The target is HigB-1, a bacterial toxin. Its binding site combines helical surfaces, a strand near the N-terminus and neighbouring loops, and the binder is a nanobody. All structures and binding effects described here are inferred by computation, not observed.

Target sequence: MRFVIVSKKSLALYTELKGAERYPPGIVDAFFDAIAMIDAIQDDKELLAFRGYHFEKLKGKLKAFHSLRLNKQYRLLVKLLEDGEGKYFEIADIDDYH

Starting nanobody: DVQLVESGGGLVQAGGSLRLSCAASGFTFSDYLMYWGRQAPGKGREWVSGINADGDGTAYASSVKGRFTISRDNAKNTLYLQMNNLKPEDTALYYCVKVEFRYDGGNILIGPKYYWGQGTQVTVSS

Co-folded model of the target and the binder:
Amino acid sequence: MRFVIVSKKSLALYTELKGAERYPPGIVDAFFDAIAMIDAIQDDKELLAFRGYHFEKLKGKLKAFHSLRLNKQYRLLVKLLEDGEGKYFEIADIDDYH
Amino acid sequence: DVQLVESGGGLVQAGGSLRLSCAASGFTFSDYLMYWGRQAPGKGREWVSGINADGDGTAYASSVKGRFTISRDNAKNTLYLQMNNLKPEDTALYYCVKVEFRYDGGNILIGPKYYWGQGTQVTVSS
């Protein structure tokens, strides 16, 4: 599916490979894997088949977001949005949800 | 006409080393982030390592970190992967990848386009 990266930190990590040192080992790998998965799928419901991501819509003050689990401590925050061409992901921050 | 030609693959014993090269042409090499990817038998494609256009930002898959080193020579339009302490699980077809980031006319990235080479075979015997 189409996606955009709106967080400055996530964009610098993805496009310039900078800022990886702020995360524990393996989180940067999981971040790239998650974005590669988002790019490869045809529809957001396909993420539900990849149970390791625990793809879910959040509640409360984060109710505009979905998350993909990166590990037991970190998740990738995304929004599922739609325009005239269909659905796309808006990729925000790597979030410490512990 | 983006062209990416990998070389330097071969058969090596476990614990050995190889250096892969990728000759790039048909674009301004120094403007683009580059990846190495690989595909093991019976598996999907796997990201291995990336390097930014200037060469001052790098990242590695956890499975290769500390053993593999990505580098580039922008004057020679060449991408490299130094692979040390090779293991049988590193056996794969290795690909050079150009990454083209696209924007919606602002600062928001709209999905990258990937250009893949043909690959070079690396086989690590036990």
């Amino acid at each position: 599916m189409r996606f955009v990266i709106v967080s400055k930190k996530s964009l610098a990590l993805y496009t310039e490979l900078k800022g990886a040192e702020r995360y524990p080992p393996g989180i940067v790998d999981a971040f790239f894997d998650a974005i590669a998965m988002i790019d490869a799928i045809q529809d957001d419901k396909e993420l539900l088949a990849f149970r390791g991501y625990h793809f879910e819509k959040l509640k409360g003050k984060l109710k505009a977001f979905h998350s993909l689990r990166l590990n037991k401590q970190y998740r990738l925050l995304v929004k599922l949005l739609e325009d005239g061409e269909g659905k796309y992901f808006e990729i925000a921050d790597i979030d410490d949800y512990h | 006409d983006v062209q990416l030609v990998e070389s330097g693959g071969g058969l090596v014993q476990a614990g050995g080393s190889l250096r892969l090269s990728c000759a790039a042409s048909g674009f301004t090499f120094s403007d683009y982030l580059m990846y190495w990817g690989r595909q093991a038998p019976g598996k999907g494609r796997e990201w291995v390592s990336g390097i930014n256009a200037d060469g001052d930002g790098t990242a590695y898959a956890s499975s290769v970190k500390g053993r593999f080193t990505i580098s580039r020579d922008n004057a020679k339009n060449t991408l490299y992967l130094q692979m040390n302490n090779l293991k049988p699980e590193d056996t794969a077809l290795y690909y050079c990848v150009k990454v083209e980031f696209r924007y919606d006319g602002g600062n928001i990235l709209i999905g990258p386009k990937y250009y893949w080479g043909q690959g070079t075979q690396v086989t690590v015997s036990s």

Residues are numbered sequentially along each chain, without an antibody numbering scheme. Initially, the nanobody's CDR3 lies against target Phe3, Ile5, Val6, Leu11, Tyr14 and Thr15. CDR1 and CDR2 cover target Thr15 through Lys18, and the framework meets target Asp29 and Phe32. Every swap is made in the nanobody.

## Trial 1

CDR2 receives valine in place of Ile51 and arginine in place of Gly57, both originally grazing target Leu17. CDR3 receives tyrosine in place of Phe101, which contacts target Tyr14 and Thr15, and alanine in place of Pro112, which contacts target Phe3. Predicted affinity increases, and this design becomes the current lead.

Arg57 lies along target Leu17 and Lys18, and Tyr101 adds a hydrogen bond to the target's Tyr14 backbone. These may outweigh the lost salt bridge between binder Asp56 and target Lys18, though no swap can be credited alone.

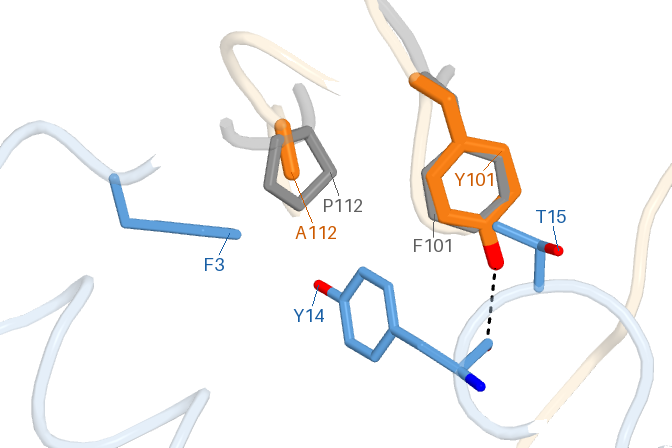
Tyrosine in place of Phe101 and alanine in place of Pro112 near target Phe3, Tyr14 and Thr15, with old side chains gray, new ones orange and target residues blue. In every panel, a dashed line is a polar contact in that particular model; the discussion ignores those that don't recur across predictions.

## Trial 2

The swap is valine in place of Ile108, a CDR3 residue that brushes target Ile5. The result is a large predicted loss. Val108 contacts target Val6, while framework Trp47 loses its contacts with target Asp29 and Asp33. The shorter side chain may reseat the nanobody, but the contacts do not explain so large an effect.

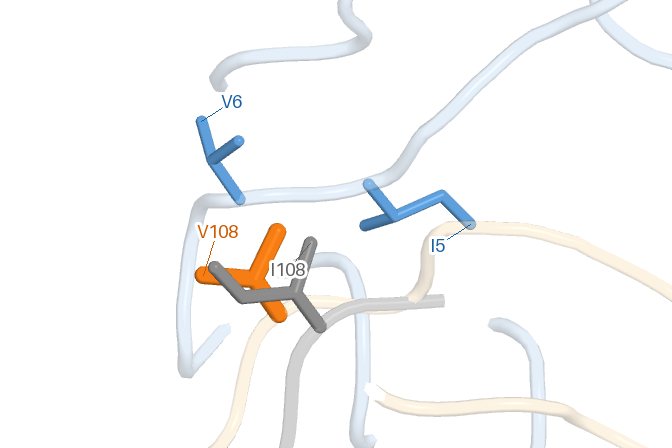
Valine in place of Ile108, with target Ile5 and Val6.

## Trial 3

This trial combines isoleucine in place of Leu33, phenylalanine in place of Tyr35, arginine in place of Gly50 and phenylalanine in place of Leu109. In CDR1, Leu33 contacts target Glu16 and Leu17, and Tyr35 hydrogen-bonds to the target's Tyr14 backbone. Gly50 in CDR2 grazes target Leu17, while Leu109 in CDR3 sits among target Phe3, Ile5, Leu11 and Tyr14.

The design is a much poorer predicted binder. Arg50 forms a salt bridge with target Asp29, but the pose shifts, the Tyr35 bond disappears, and binder residue 109 switches its backbone partner from target Ile5 to Phe3. Added bulk may displace the nanobody.

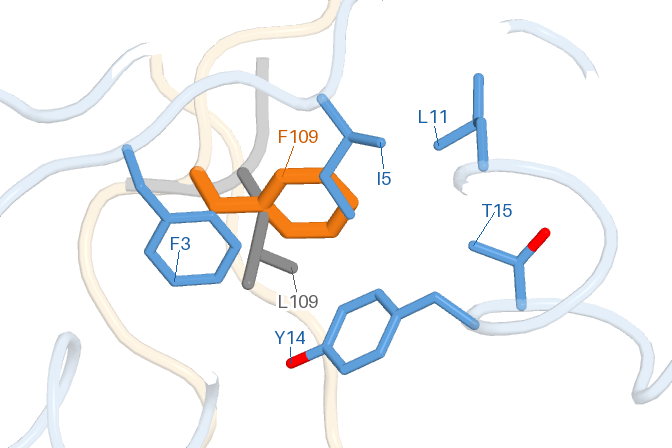
Phenylalanine in place of Leu109 near target Phe3, Ile5, Leu11 and Tyr14, with the old binder laid onto the new pose.

## Trial 4

CDR1 takes aspartate in place of Leu33, which rests on target Glu16 and Leu17, and phenylalanine in place of Tyr35, which contacts target Tyr14 and Phe32. The pair is predicted to destabilize the complex severely, and no reliable binding mode emerges. A carboxylate probably suits neither the nonpolar Leu17 nor the acidic Glu16 of the target, although losing the tyrosine hydroxyl may also contribute.

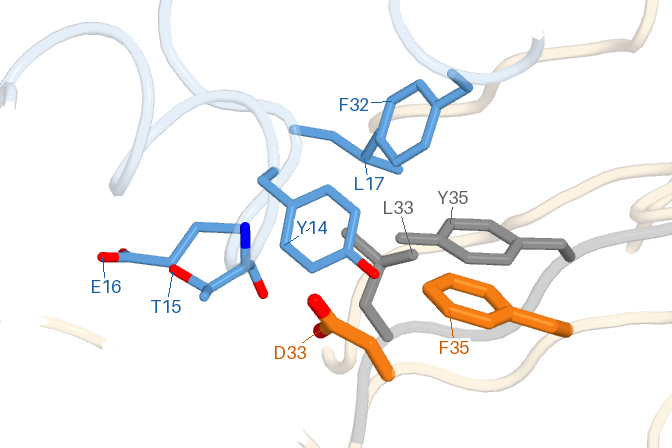
Aspartate in place of Leu33 and phenylalanine in place of Tyr35, with target Tyr14, Glu16, Leu17 and Phe32.

## Trial 5

The swaps are leucine in place of Ala59, a CDR2 residue against target Leu17, and tryptophan in place of Gly111, a CDR3 residue skimming target Phe3. Predicted affinity decreases. Leu59 extends to target Ala20, and Trp111 spreads over target Arg2, Phe3, Val4 and Tyr88. However, binder Tyr101 leaves target Tyr14, suggesting that the larger side chains disturb the existing fit.

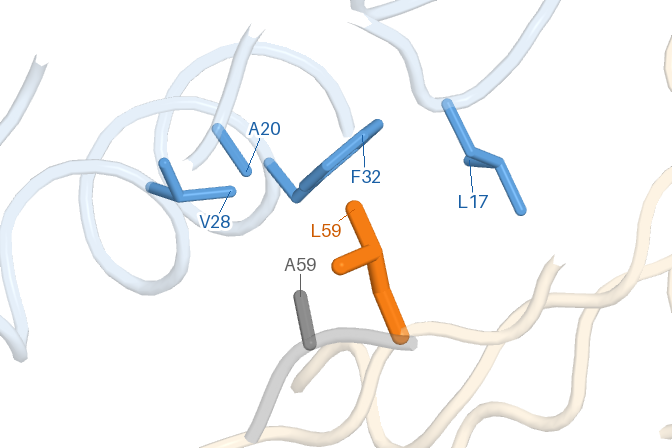
Leucine in place of Ala59, with target Leu17, Ala20, Val28 and Phe32.

## Trial 6

This trial puts histidine in place of both Tyr35 and Tyr114. The former bonds to the target's Tyr14 backbone; the latter, in CDR3, bonds to target Tyr14 and touches target Asp39. The combination is predicted to be deleterious. His114 hydrogen-bonds to both target residues, but His35 lacks the backbone bond, and binder Leu109 and Ile110 lose packing. The new polar contact apparently does not compensate.

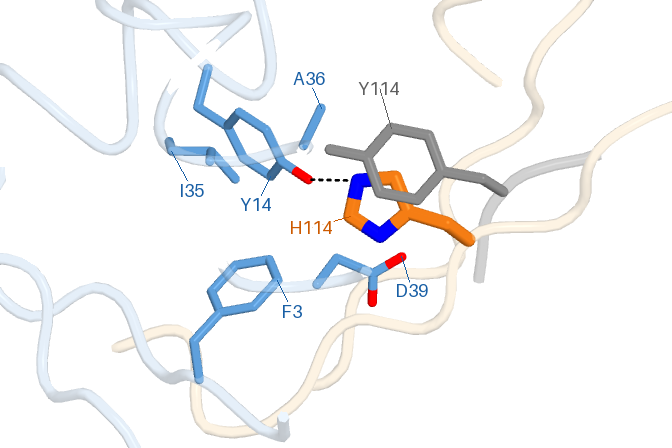
Histidine in place of Tyr114, with target Phe3, Tyr14 and Asp39.

## Trial 7

CDR2 takes leucine in place of Gly50 and threonine in place of Ala59, both beside target Leu17. CDR3 takes serine in place of Asn107, which grazes target Leu11, and proline in place of Ala112, which contacts target Phe3. Predicted affinity decreases sharply. Leu50 and Thr59 both reach target Phe32, and Thr59 bonds to target Asp29, but binder Leu33 loses target Leu17. Crowding under CDR2 is a possible cause.

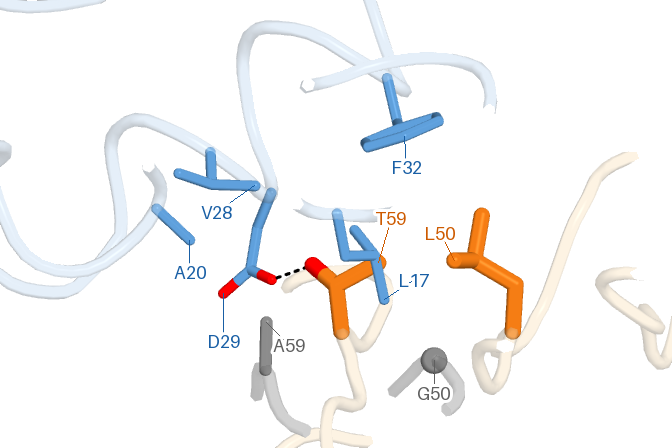
Threonine in place of Ala59 and leucine in place of Gly50, with target Leu17, Asp29 and Phe32.

## Trial 8

The only swap is tryptophan in place of Leu33, the CDR1 residue against target Glu16 and Leu17. It is predicted to be strongly deleterious, and the nanobody cannot be placed with confidence. The indole ring is probably too large for this space, so hydrophobicity alone seems insufficient.

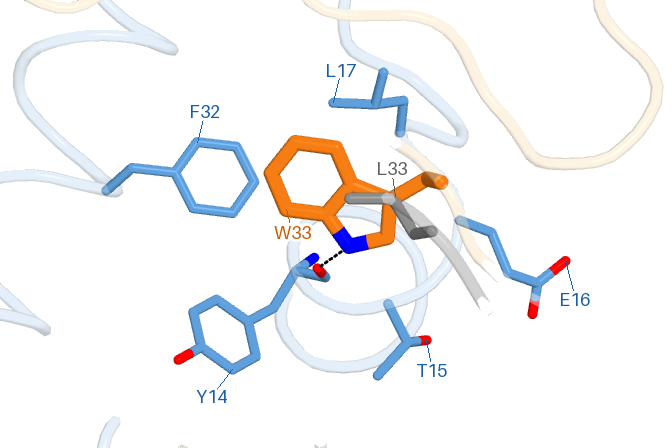
Tryptophan in place of Leu33, with target Thr15, Glu16 and Leu17.

## Trial 9

CDR3 receives phenylalanine in place of Tyr103 and glycine in place of Asn107. Both original residues make only marginal contact with target Leu11. The design is a better predicted binder and becomes the current lead.

Phe103 now packs against target Leu11, while binder Tyr101 loses its hydrogen bond to target Tyr14. A ring without a hydroxyl may suit the nonpolar leucine, and glycine may ease the loop's turn, but their contributions are not separated.

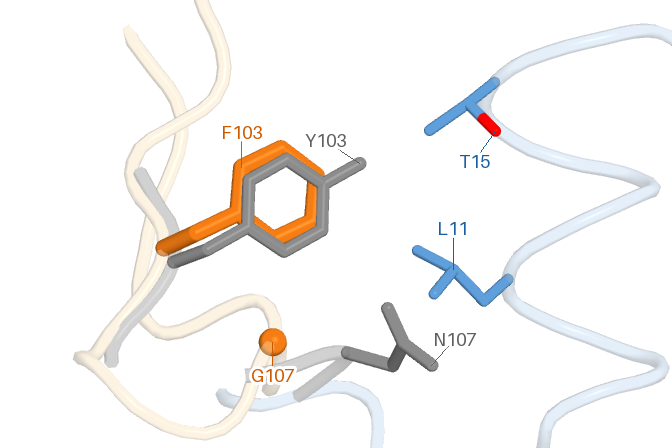
Phenylalanine in place of Tyr103 and glycine in place of Asn107, with target Leu11 and Thr15.

## Trial 10

This trial places arginine in place of Leu33, which now contacts target Thr15, Glu16 and Leu17. A large predicted loss follows, with no dependable pose. Although arginine could in principle pair with target Glu16, a long, charged side chain probably cannot reproduce leucine's compact packing.

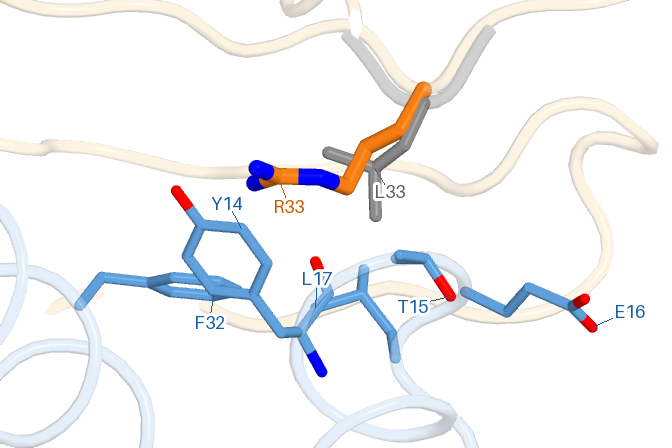
Arginine in place of Leu33, with target Thr15, Glu16 and Leu17.

## Trial 11

CDR2 takes threonine in place of Gly50 and glutamate in place of Thr58, both marginal to target Leu17. CDR3 takes serine in place of Leu109, which fills the nonpolar patch around target Ile5 and Leu11, and methionine in place of Tyr114, which bonds to target Tyr14.

Together they are predicted to destabilize the complex greatly, and the binding mode is unresolved. Serine would leave the patch largely unfilled and methionine lacks a hydroxyl, but any of the swaps could be responsible.

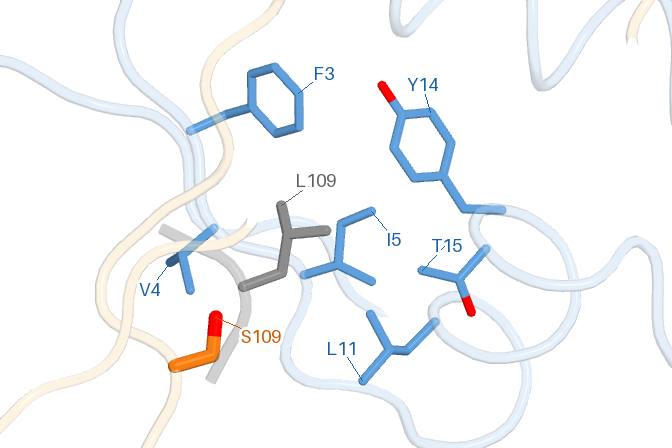
Serine in place of Leu109, with target Phe3, Ile5, Leu11 and Tyr14.

## Trial 12

The swap is asparagine in place of Arg57. This CDR2 arginine forms a salt bridge and a backbone hydrogen bond with target Glu16, and lies along target Leu17 and Lys18. Predicted affinity decreases. Asn57 keeps the hydrogen bond and the Leu17 contact but loses the salt bridge and the Lys18 packing. Arginine's reach, and perhaps its charge, appears useful on this part of the target.

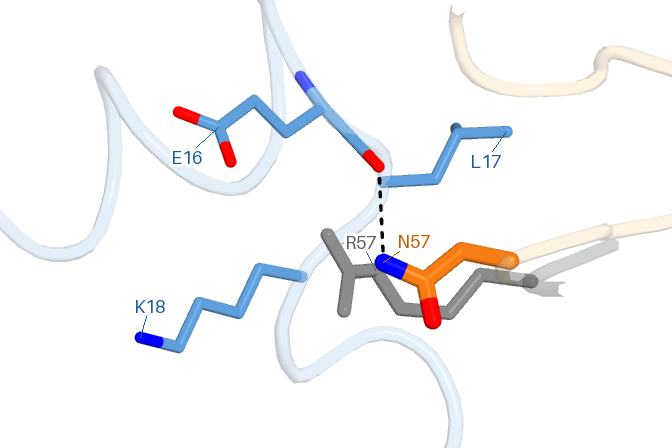
Asparagine in place of Arg57, with target Glu16, Leu17 and Lys18.

## Trial 13

The swaps are threonine in place of Leu33, tyrosine in place of Thr58, phenylalanine in place of Ala59 and isoleucine in place of Leu109. The first three originals border target Leu17, while Leu109 covers target Phe3, Ile5, Leu11 and Tyr14. The design is a far poorer predicted binder.

Ile109 keeps leucine's contacts, Thr33 bonds to the target's Thr15 backbone, and Phe59 reaches target Val28, Asp29 and Phe32. Binder Phe103 and Ala112 lose their packing, so bulk in CDR2 may be unseating CDR3.

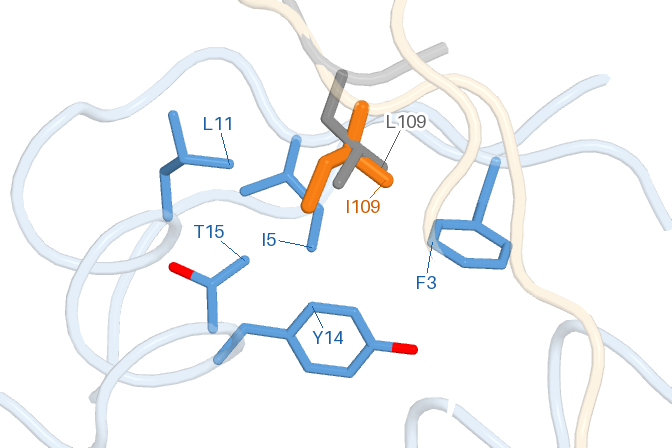
Isoleucine in place of Leu109, with target Phe3, Ile5, Leu11 and Tyr14.

## Trial 14

CDR3 receives isoleucine in place of Val99, which only just reaches target Tyr14. The swap is predicted to be beneficial and is carried into the current lead. Ile99 packs against that tyrosine, suggesting that the extra carbon fills a small gap. The predicted gain comes even though binder Arg57 loses its salt bridge with target Glu16.

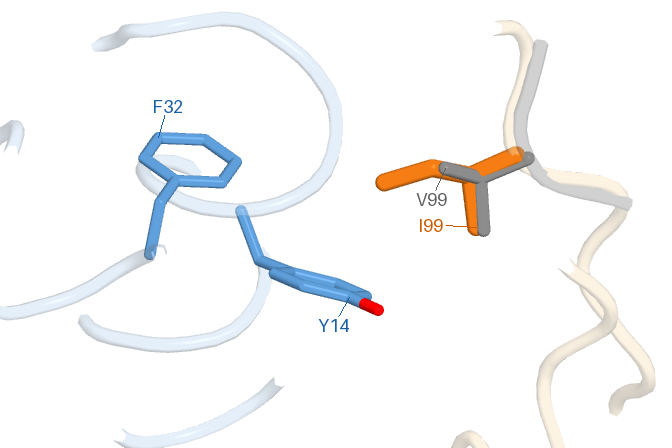
Isoleucine in place of Val99, with target Tyr14 and Phe32.

## Trial 15

Phenylalanine in place of Ala59 is tested alone, at a CDR2 position touching target Leu17 and Val28. Predicted affinity decreases steeply. The ring adds contacts with target Asp29 and Phe32, but binder Asn52, Ile99 and Ala112 lose target Glu16, Tyr14 and Phe3, respectively. It probably acts as a wedge, consistent with the predicted losses in every design that enlarges this position.

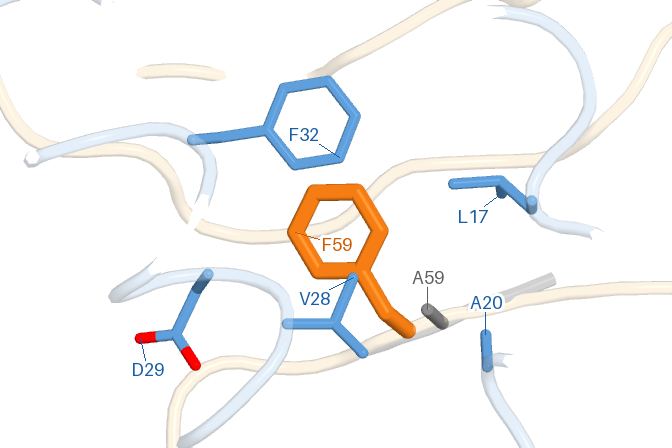
Phenylalanine in place of Ala59, with target Leu17, Val28, Asp29 and Phe32.

## Trial 16

This trial pairs isoleucine in place of Leu33, which contacts target Thr15, Glu16 and Leu17, with valine in place of Ile110, a CDR3 residue against target Val4. The outcome is a large predicted loss. Val110 keeps its contact, but Ile33 no longer touches target Glu16, and binder Asn52 and Ala59 also lose packing. Branching nearer the backbone may fit poorly at binder position 33, although the valine's effect is not isolated.

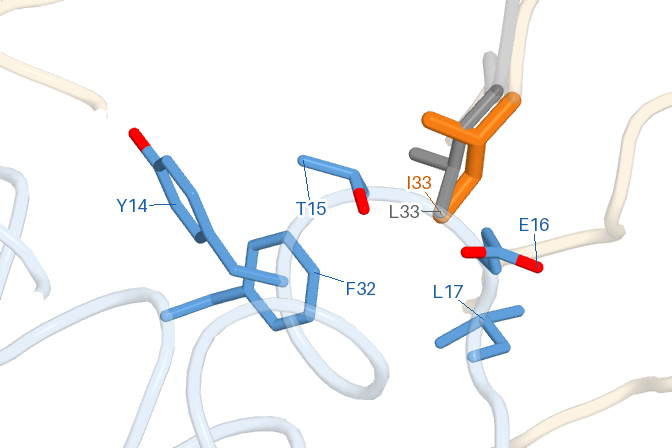
Isoleucine in place of Leu33, with target Thr15, Glu16 and Leu17.

## The resulting design

The best design comes from trial 14 and carries Val51, Arg57, Ile99, Tyr101, Phe103, Gly107 and Ala112. It is a much better predicted binder than the starting nanobody, and its interface is modelled with confidence.

Final nanobody: DVQLVESGGGLVQAGGSLRLSCAASGFTFSDYLMYWGRQAPGKGREWVSGVNADGDRTAYASSVKGRFTISRDNAKNTLYLQMNNLKPEDTALYYCVKIEYRFDGGGILIGAKYYWGQGTQVTVSS

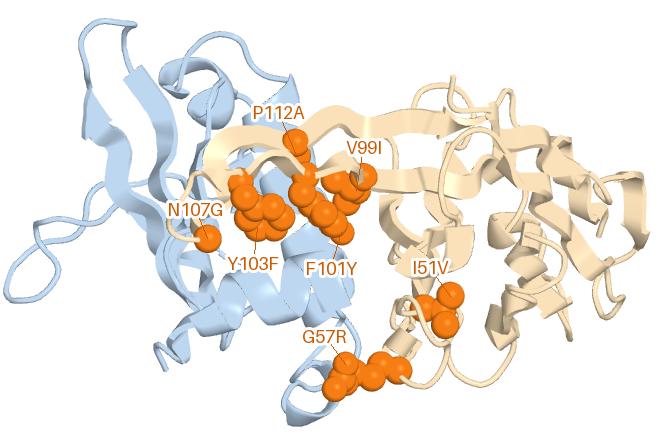
The final complex, with the target pale blue, the binder pale orange and side chains that differ from the start as orange spheres.

The predictions favor closely fitted nonpolar side chains in CDR3. Binder Leu109 covers target Phe3, Ile5, Leu11 and Tyr14 and pairs with the Ile5 backbone. Isoleucine is preferred to valine at binder positions 99 and 108, beside target Tyr14 and Val6. Binder Phe103 meets target Leu11, while Tyr101 and Tyr114 contact target Tyr14.

Around target Leu17, the predictions favor leucine at binder position 33, a long arginine at 57 and a small alanine at 59. Binder Gly50 and Tyr35 also appear worth keeping, though neither is tested alone, and framework Trp47 supplies packing against target Phe32. The predictions disfavor charge or bulk at binder position 33, large side chains at 59, and new contacts gained at the expense of the existing fit.